The target is a SapC family protein from Alphaproteobacteria.

Target sequence: MIYWKELYESPRRLTSKWGHHRIFAPESYELVRTLQLVPIVHPEALRLAAYFPIVWRVQDDGAVLCVLRSLVAGGLGHPVKPTHAAGGLPLALRGFPVIAAAPAGSGEEIWIDEVVADRPTDVGAPILMEDGRLSRGAVQRIQAVGKLRQAIDTTHRLTEALTRHRLLEPWPLDFELASGGRRIRFDDLMVVRPLTSPDSDLIEHLREFGIEAATFIAAHRISLFRISTLLQAARSAMATETASPQLEEAT

Starting binder sequence: MDEDIDELIDLAQEIFLSTIEKIVSSGKIPEDASDDEVDKIYEKAKKLMKDVEEFVDLIKKLN

Modelled complex:
């Protein structure tokens, strides 16, 4: 089945019939530019902590590990300096429009989100070369999805264990972007709670998962400083908009 | 012997995470830290993470 299927508009199985399908640069896709909360897997946490807060988002069937990429909906969605924007791209978006799915039967299924890029100057590249080989762009995206697939079950187990050990707590956000102006609120975020010493819940968690869990928690906790970066970017965007007011989405 | 190694690893991990928490809590700068200040904190924490991982690996090899 498709992981995080609610992100995608038109998922289709990738078959040889779709070799003519074109894939575009990541920035040519609205989803890649604009998605504020992007599901991730734990092995990419340290890399992404250089750019964004790492949090859990509460959903109907549990908490999902995510990065928070922007406090303001729309636009390019990347408040971080352009020179390292590629380093800040989560695996799900590095793979887009290729979609991660659980294997079905005896073979691996590759899924693609059949969406149109909204950058008219990007002509894209085909998924298959003329000689029937996968294009370089297709290979790179399939590799990104493969890394995501390899880690997603362990990321889920880590999240469930944090819940079981009572290490997650709500982390509500409520910011004023300008004096008397727009407010930003998130009510569905969770974080690892402040740690005490000694902390028997933490020790039990680390005994179950080892150093990988410790470094993951550390990356997550350090990433929370990135909220200041997102807030400064949002406030700068508001200051630039004073001469040309615009209705922004509240999501 | 394995109990001693496990206890040493627990201690190293707890000190590491307590140090990270002190950095995060003492900052209390979710709104007014500059990108450069946050970059410096991230780089120092990343270095510490790498050192702790290497330390734990070294301890395990002594088994």
């Amino acid at each position: 089945m498709i992981y995080w299927k609610e992100l995608y508009e038109s998922p289709r199985r990738l078959t040889s019939k779709w070799g003519h399908h074109r894939i575009f640069a990541p920035e040519s896709y609205e989803l890649v530019r604009t998605l504020q909360l992007v599901p991730i897997v734990h092995p990419e946490a340290l890399r992404l902590a250089a750019y964004f807060p790492i949090v859990w988002r509460v959903q109907d069937d549990g908490a999902v590990l995510c990065v928070l990429r922007s406090l303001v909906a729309g636009g390019l969605g990347h408040p971080v300096k352009p020179t390292h924007a590629a380093g800040g791209l989560p695996l799900a978006l590095r793979g887009f429009p290729v979609i991660a799915a659980a294997p079905a039967g005896s073979g691996e299924e590759i899924w693609i989100d059949e969406v149109v890029a909204d950058r008219p100057t990007d002509v894209g590249a085909p998924i298959l070369m003329e000689d029937g080989r996968l294009s370089r762009g297709a290979v790179q995206r399939i590799q990104a999805v493969g890394k995501l697939r390899q880690a997603i079950d362990t990321t889920h187990r880590l999240t469930e264990a944090l819940t079981r050990h009572r290490l997650l707590e709500p982390w509500p956000l409520d910011f004023e972007l300008a004096s008397g102006g727009r407010r930003i609120r998130f009510d569905d975020l969770m974080v690892v709670r402040p740690l005490t010493s000694p902390d028997s819940d933490l020790i039990e968690h680390l005994r179950e998962f080892g150093i990988e869990a410790a470094t993951f928690i550390a990356a997550h906790r350090i990433s929370l400083f990135r909220i200041s970066t997102l807030l400064q970017a949002a406030r700068s965007a508001m200051a630039t908009e004073t001469a040309s007011p615009q209705l922004e989405e509240a999501t | 012997m394995d109990e001693d190694i496990d206890e040493l690893i627990d201690l190293a991990q707890e000190i590491f995470l307590s140090t990270i928490e002190k950095i995060v809590s003492s900052g209390k700068i979710p709104e007014d830290a500059s990108d450069d200040e946050v970059d410096k904190i991230y780089e120092k924490a990343k270095k510490l993470m790498k050192d702790v991982e290497e330390f734990v690996d070294l301890i395990k090899k002594l088994n």

All structures and binding effects described here come from computation, not measurement.

## Gln13 to Tyr

Assume Gln13, in the binder's first helix, is mutated to Tyr. Is binding predicted to drop?

Prediction: Yes, it is predicted to drop. Gln13 rests against the target's Leu206, Ile211 and Ala214. Tyr loses Leu206, and the binder's Phe16, Ile20 and Val24 also shed contacts. A bulky, rigid ring may disturb how this helix sits.

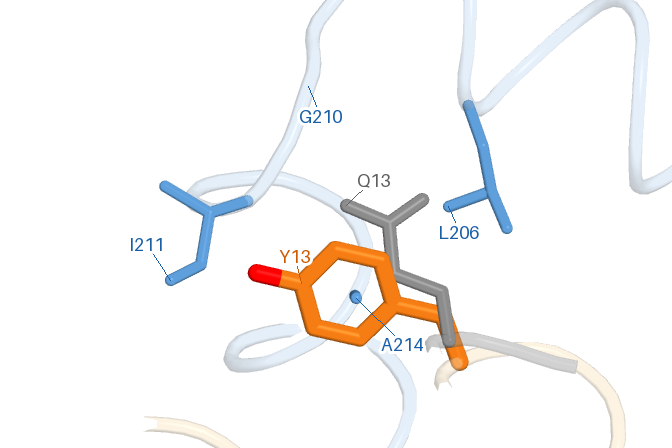
Gln13 to Tyr beside target Leu206, Gly210, Ile211 and Ala214, with the old side chain gray, the new one orange and target residues blue. Only one of the repeated predictions is pictured each time, with dashes for its possible hydrogen bonds; some don't hold up in repeat predictions, and the text doesn't count them.

## Lys28 to Gly

A quick check on Lys28 to Gly, in the binder's loop: gain, loss or wash?

Prediction: Loss. Neither residue makes lasting contact with the target, but the binder's Ile23 leaves target Phe225. The effect is probably indirect, perhaps through the flexibility Gly adds.

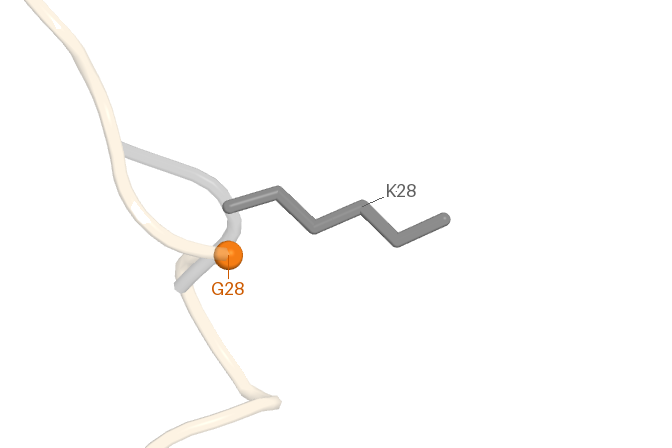
Lys28 to Gly, with no target residue near enough to draw.

## Tyr42 to Ile

What verdict describes binding after Tyr42, in the binder's second helix, becomes Ile?

Prediction: Decline. Tyr42 hydrogen-bonds to the backbone of target Leu46 and lies against Leu46, Ala49, Ala50 and Ile222. Ile keeps Ala50 and Ile222 and adds Arg226, but lacks the hydroxyl and the ring's reach. A new salt bridge from binder Asp39 to target Lys81 apparently cannot compensate.

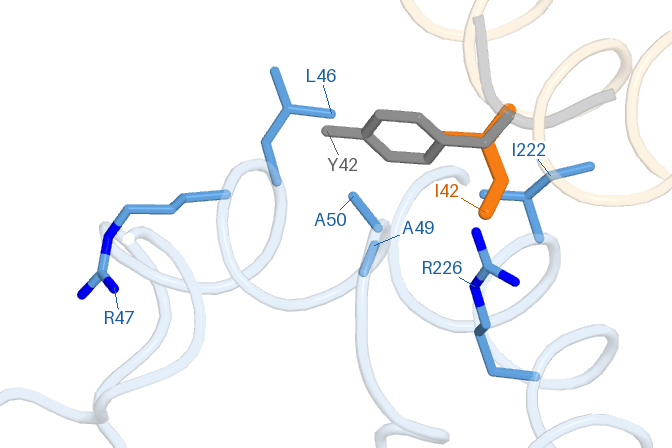
Tyr42 to Ile among target Leu46, Ala49, Ala50, Ile222 and Arg226.

## Ala33 to Pro

What does Ala33 to Pro, in the binder's loop, do to target engagement?

Prediction: Probably much weaker engagement. Ala33 makes a backbone hydrogen bond to target Gln232. The Pro variant yields no reliable bound structure, so its contacts are unknown. Pro lacks a backbone NH and restricts the chain's shape, and either could upset this loop.

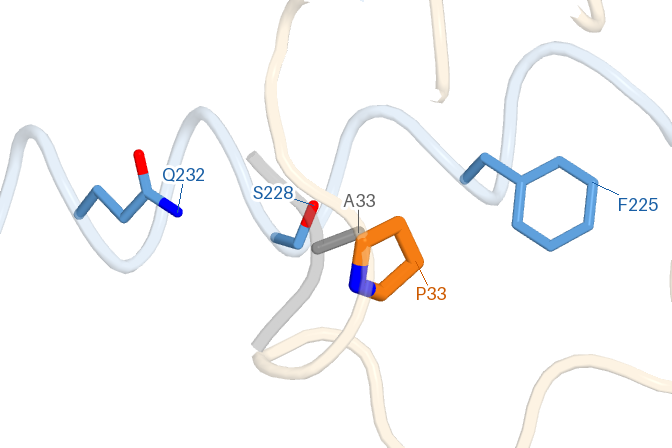
Ala33 to Pro near target Phe225, Ser228 and Gln232.

## Asp10 to Val

Suppose Asp10, in the binder's first helix, becomes Val. Should binding drop?

Prediction: No, it is expected to stay about level. Val gives up the salt bridge to target Arg207 but touches that residue and Ile203. The binder's Glu7 takes over the bridge, while other contacts along the helix come and go.

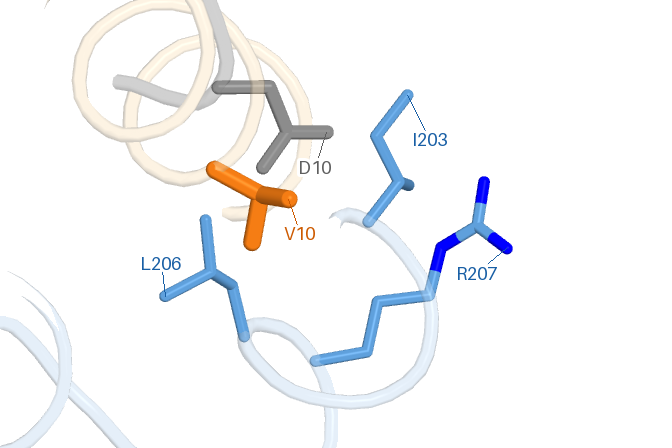
Asp10 to Val beside target Ile203, Leu206 and Arg207.

## Met49 to Ile

Is Met49 to Ile, in the binder's second helix, a gain, a loss or a wash?

Prediction: Gain. Met49 touches target Leu46, Ala218 and Ala219, and Ile trades Ala219 for Thr215. Binder Gln13 gains a hydrogen bond to the backbone of target Ile211 but leaves Leu206, and binder Ile23 leaves target Phe225. The shorter, branched side chain may fit this largely nonpolar patch more snugly. The mutation is kept in the best design so far.

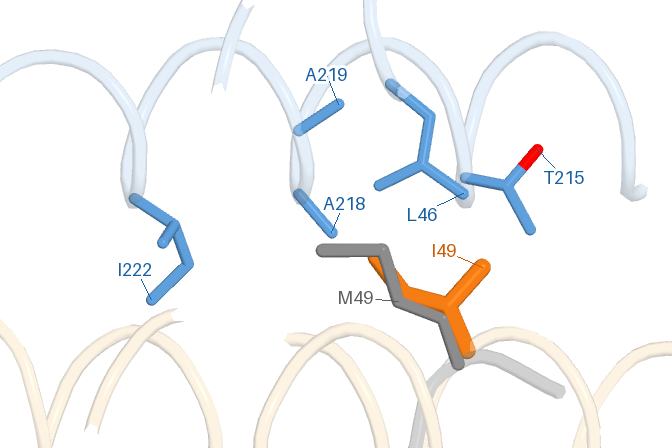
Met49 to Ile among target Leu46, Thr215, Ala218 and Ala219.

## Glu31 to Pro

What change in binding follows Glu31 to Pro in the binder's loop?

Prediction: Negligible. Glu31 touches target Phe175 and Leu231 and forms a salt bridge with Arg235. Pro retains only Leu231, which suggests the charge pair contributes little. Ile49 remains the only mutation carried forward.

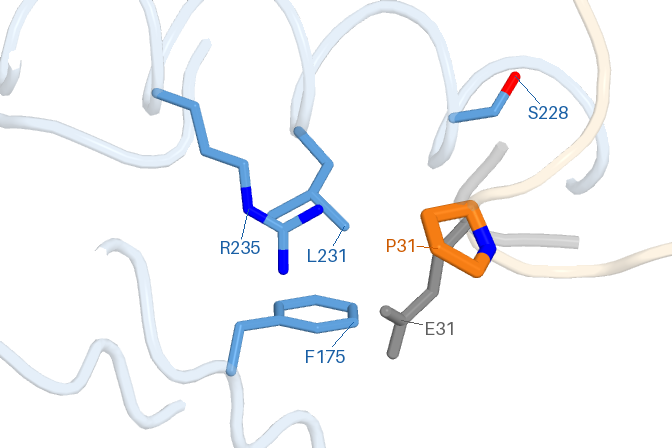
Glu31 to Pro near target Phe175, Leu231 and Arg235.

## Asp10 to Gly

How does engagement respond when the binder's Asp10 becomes Gly?

Prediction: Probably little change. Gly loses all steady contact with target Arg207, and binder Gln13 loses its hydrogen bond to target Ile211. No replacement bridge appears this time, so the one from Asp10 seems dispensable.

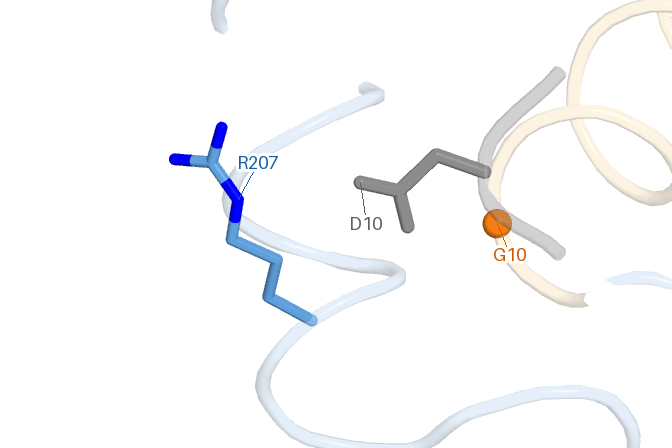
Asp10 to Gly beside target Arg207.

## Val24 to Arg

Assume Val24, in the binder's first helix, becomes Arg. Is binding predicted to drop?

Prediction: Yes, sharply. Val24 nestles against target Arg221, Ile222 and Phe225, whereas the Arg variant cannot be placed on the target with confidence. A long, positive side chain probably suits neither the nonpolar surface nor the like charge of Arg221.

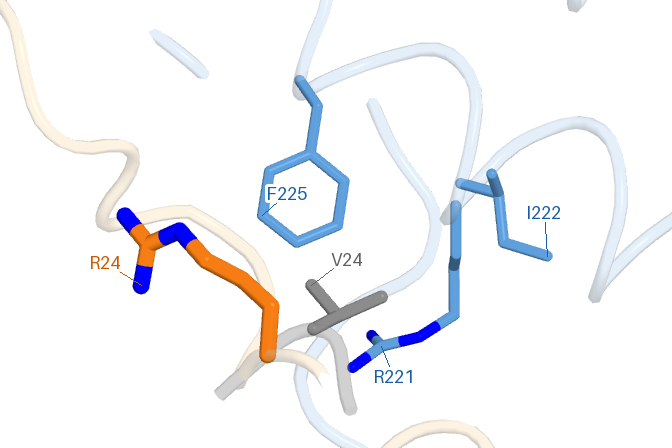
Val24 to Arg beside target Arg221, Ile222 and Phe225.

## Gln13 to Met

Gain, loss or wash for the binder's Gln13 to Met?

Prediction: Wash. In the best design so far, Gln13 touches target Ile211 and hydrogen-bonds to its backbone. Met loses that bond but spreads across Leu206, Gly210, Ile211 and Ala214, while binder Pro30 leaves target Phe225. The extra packing may offset the losses, with flexible Met adapting where Tyr does not.

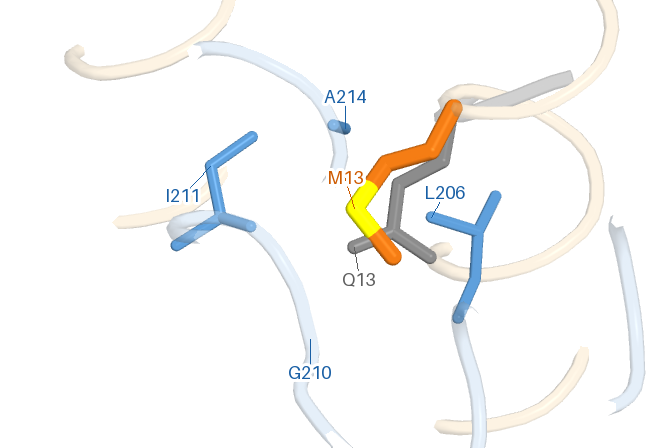
Gln13 to Met among target Leu206, Gly210, Ile211 and Ala214.

## Tyr42 to Ser

Which verdict sums up binding for the binder's Tyr42 to Ser variant?

Prediction: Collapse. Tyr42 bonds to the backbone of target Leu46 and covers Leu46, Ala49 and Ala50. With Ser, no trustworthy complex emerges. Ser has a hydroxyl but is probably too short to deliver it, and offers far less packing surface than even Ile.

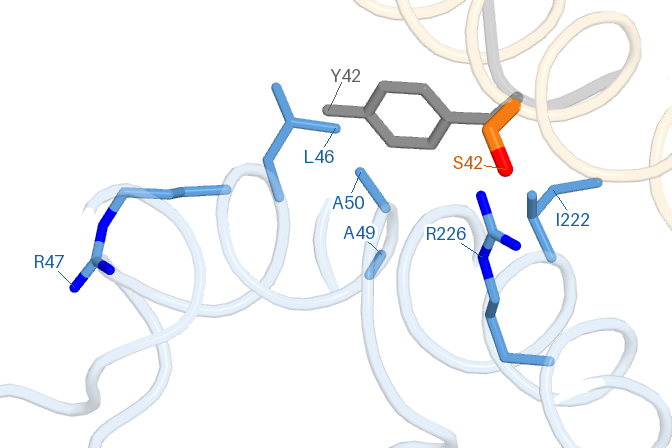
Tyr42 to Ser near target Leu46, Ala49, Ala50 and Ile222.

## Ile29 to Ser

What does Ile29 to Ser, in the binder's loop, mean for engagement?

Prediction: Probably much stronger engagement. Ile29 leans on target Leu224 at this stage, while Ser makes no lasting contact. The binder's Ile20, Val24 and Glu31 each lose some packing, but its Glu21 gains a hydrogen bond to the backbone of target Leu195. A small polar residue may let the binder settle differently, though the contacts do not fully explain so large a gain. Ser29 joins Ile49 in the best design so far.

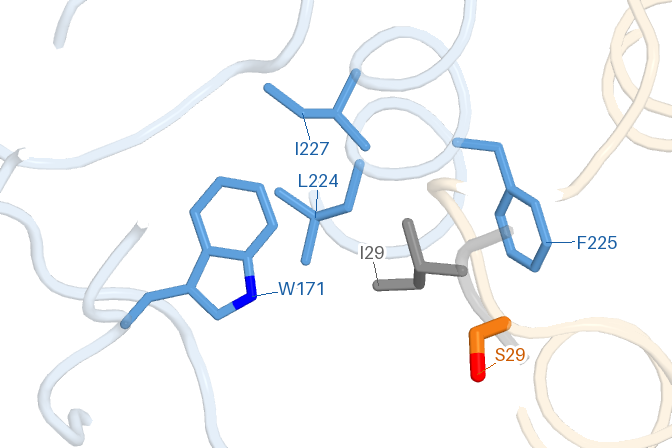
Ile29 to Ser near target Trp171, Leu224, Phe225 and Ile227.

## Leu17 to Trp

Suppose Leu17, in the binder's first helix, becomes Trp. Should binding drop?

Prediction: Yes, a steep drop is expected. Leu17 fills a hydrophobic pocket of target Leu195, Leu202, Leu206, Ala214, Ile217 and Ala218. Trp loses Leu206 and Ala218, and the binder's Gln13 and Glu21 lose their hydrogen bonds to the target backbone. Although the second helix gains contacts, the ring is probably too large to seat properly.

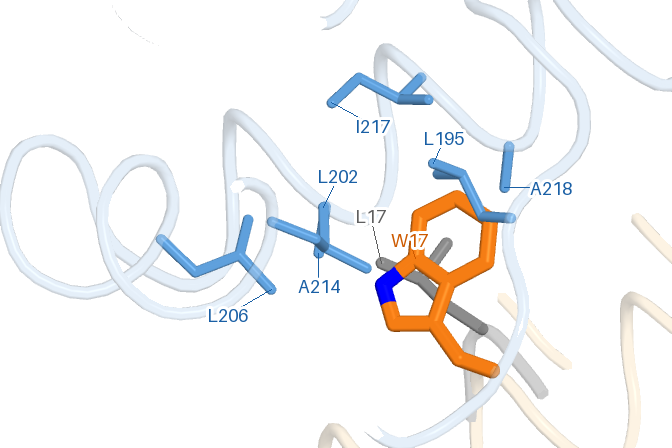
Leu17 to Trp among target Leu195, Leu202, Leu206, Ala214, Ile217 and Ala218.

## Glu21 to Ile

Is Glu21 to Ile, in the binder's first helix, a gain, a loss or a wash?

Prediction: A large loss. Glu21 touches target Pro194 and Leu195, hydrogen-bonds to the Leu195 backbone and forms a salt bridge with Arg221. Ile keeps only the packing against Leu195, and the binder's Gln13 and Leu17 lose contacts too. The carboxylate appears to anchor the helix in a way a hydrocarbon cannot.

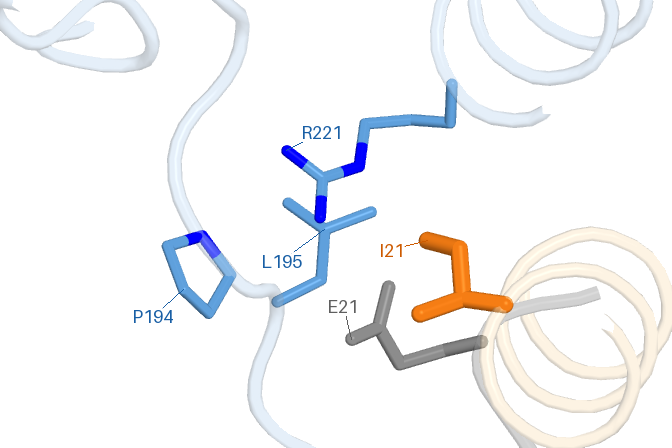
Glu21 to Ile beside target Pro194, Leu195 and Arg221.

## Glu31 to Gln

What change in binding comes with Glu31 to Gln in the binder's loop?

Prediction: Minimal. Glu31 now touches only target Phe175, and Gln does the same. As with Pro, removing the charge seems to matter little.

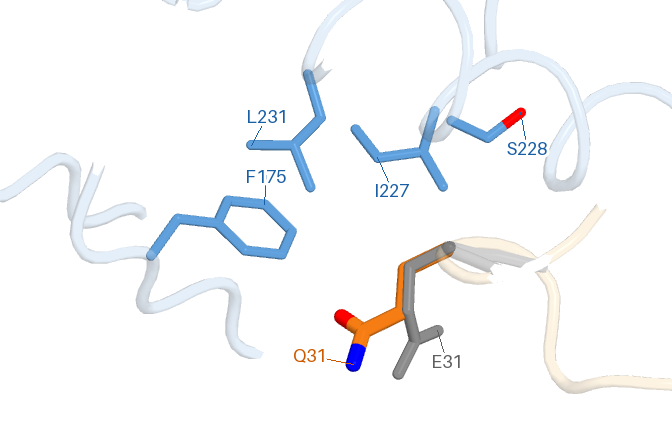
Glu31 to Gln near target Phe175, Ile227, Ser228 and Leu231.

## Ala33 to Gly

How does Ala33 to Gly, in the binder's loop, affect engagement?

Prediction: Probably much weaker engagement. The backbone hydrogen bond, by now made to target Ser228, moves to Gln232. Binder Glu21 loses its hydrogen bond to target Leu195, and binder Leu17 and Ile41 lose packing. Since both rigid Pro and flexible Gly fare poorly, the loop may need the backbone shape that Ala favors.

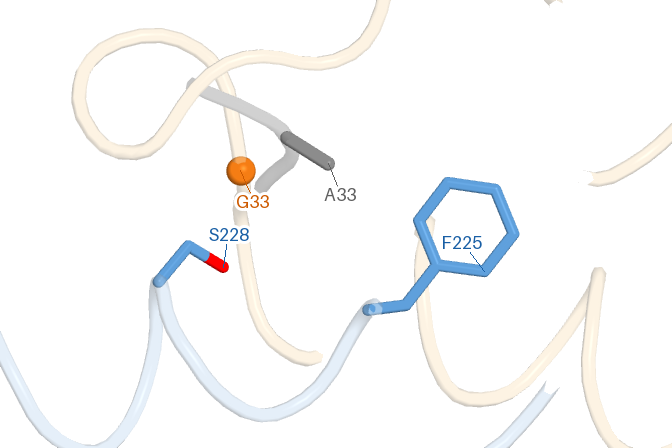
Ala33 to Gly near target Phe225 and Ser228.

## The resulting design

The best design overall carries Met49 to Ile and Ile29 to Ser. It is predicted to bind far better than the starting design, with a confidently modelled interface.

Final binder sequence: MDEDIDELIDLAQEIFLSTIEKIVSSGKSPEDASDDEVDKIYEKAKKLIKDVEEFVDLIKKLN

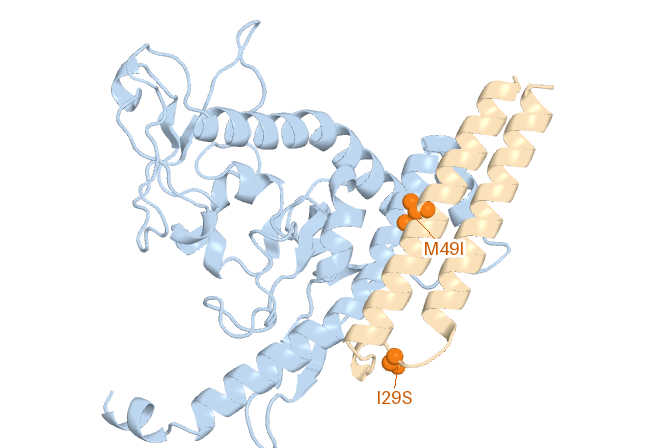
The final complex, with the target pale blue, the binder pale orange and the side chains that differ from the start as orange spheres.

## What this target wants

The predictions favor closely fitted nonpolar side chains on the binder: Leu17 in the pocket around target Leu202 and Ile217, Val24 against target Phe225, and Ile49 between target Leu46 and Ala218. They also favor two anchors that bond to the target's backbone: Glu21, which reaches Leu195 and pairs with Arg221, and Tyr42, whose ring and hydroxyl meet Leu46.

In the binder's loop, they prefer small, polar Ser at 29, Ala at 33 and Lys over Gly at 28. Binder positions 10 and 31 tolerate losing their charge, and 13 accepts flexible Gln or Met. The predictions argue against bulky rings at 13 and 17, Arg at 24, a nonpolar residue at 21, shorter side chains at 42, and Pro or Gly at 33.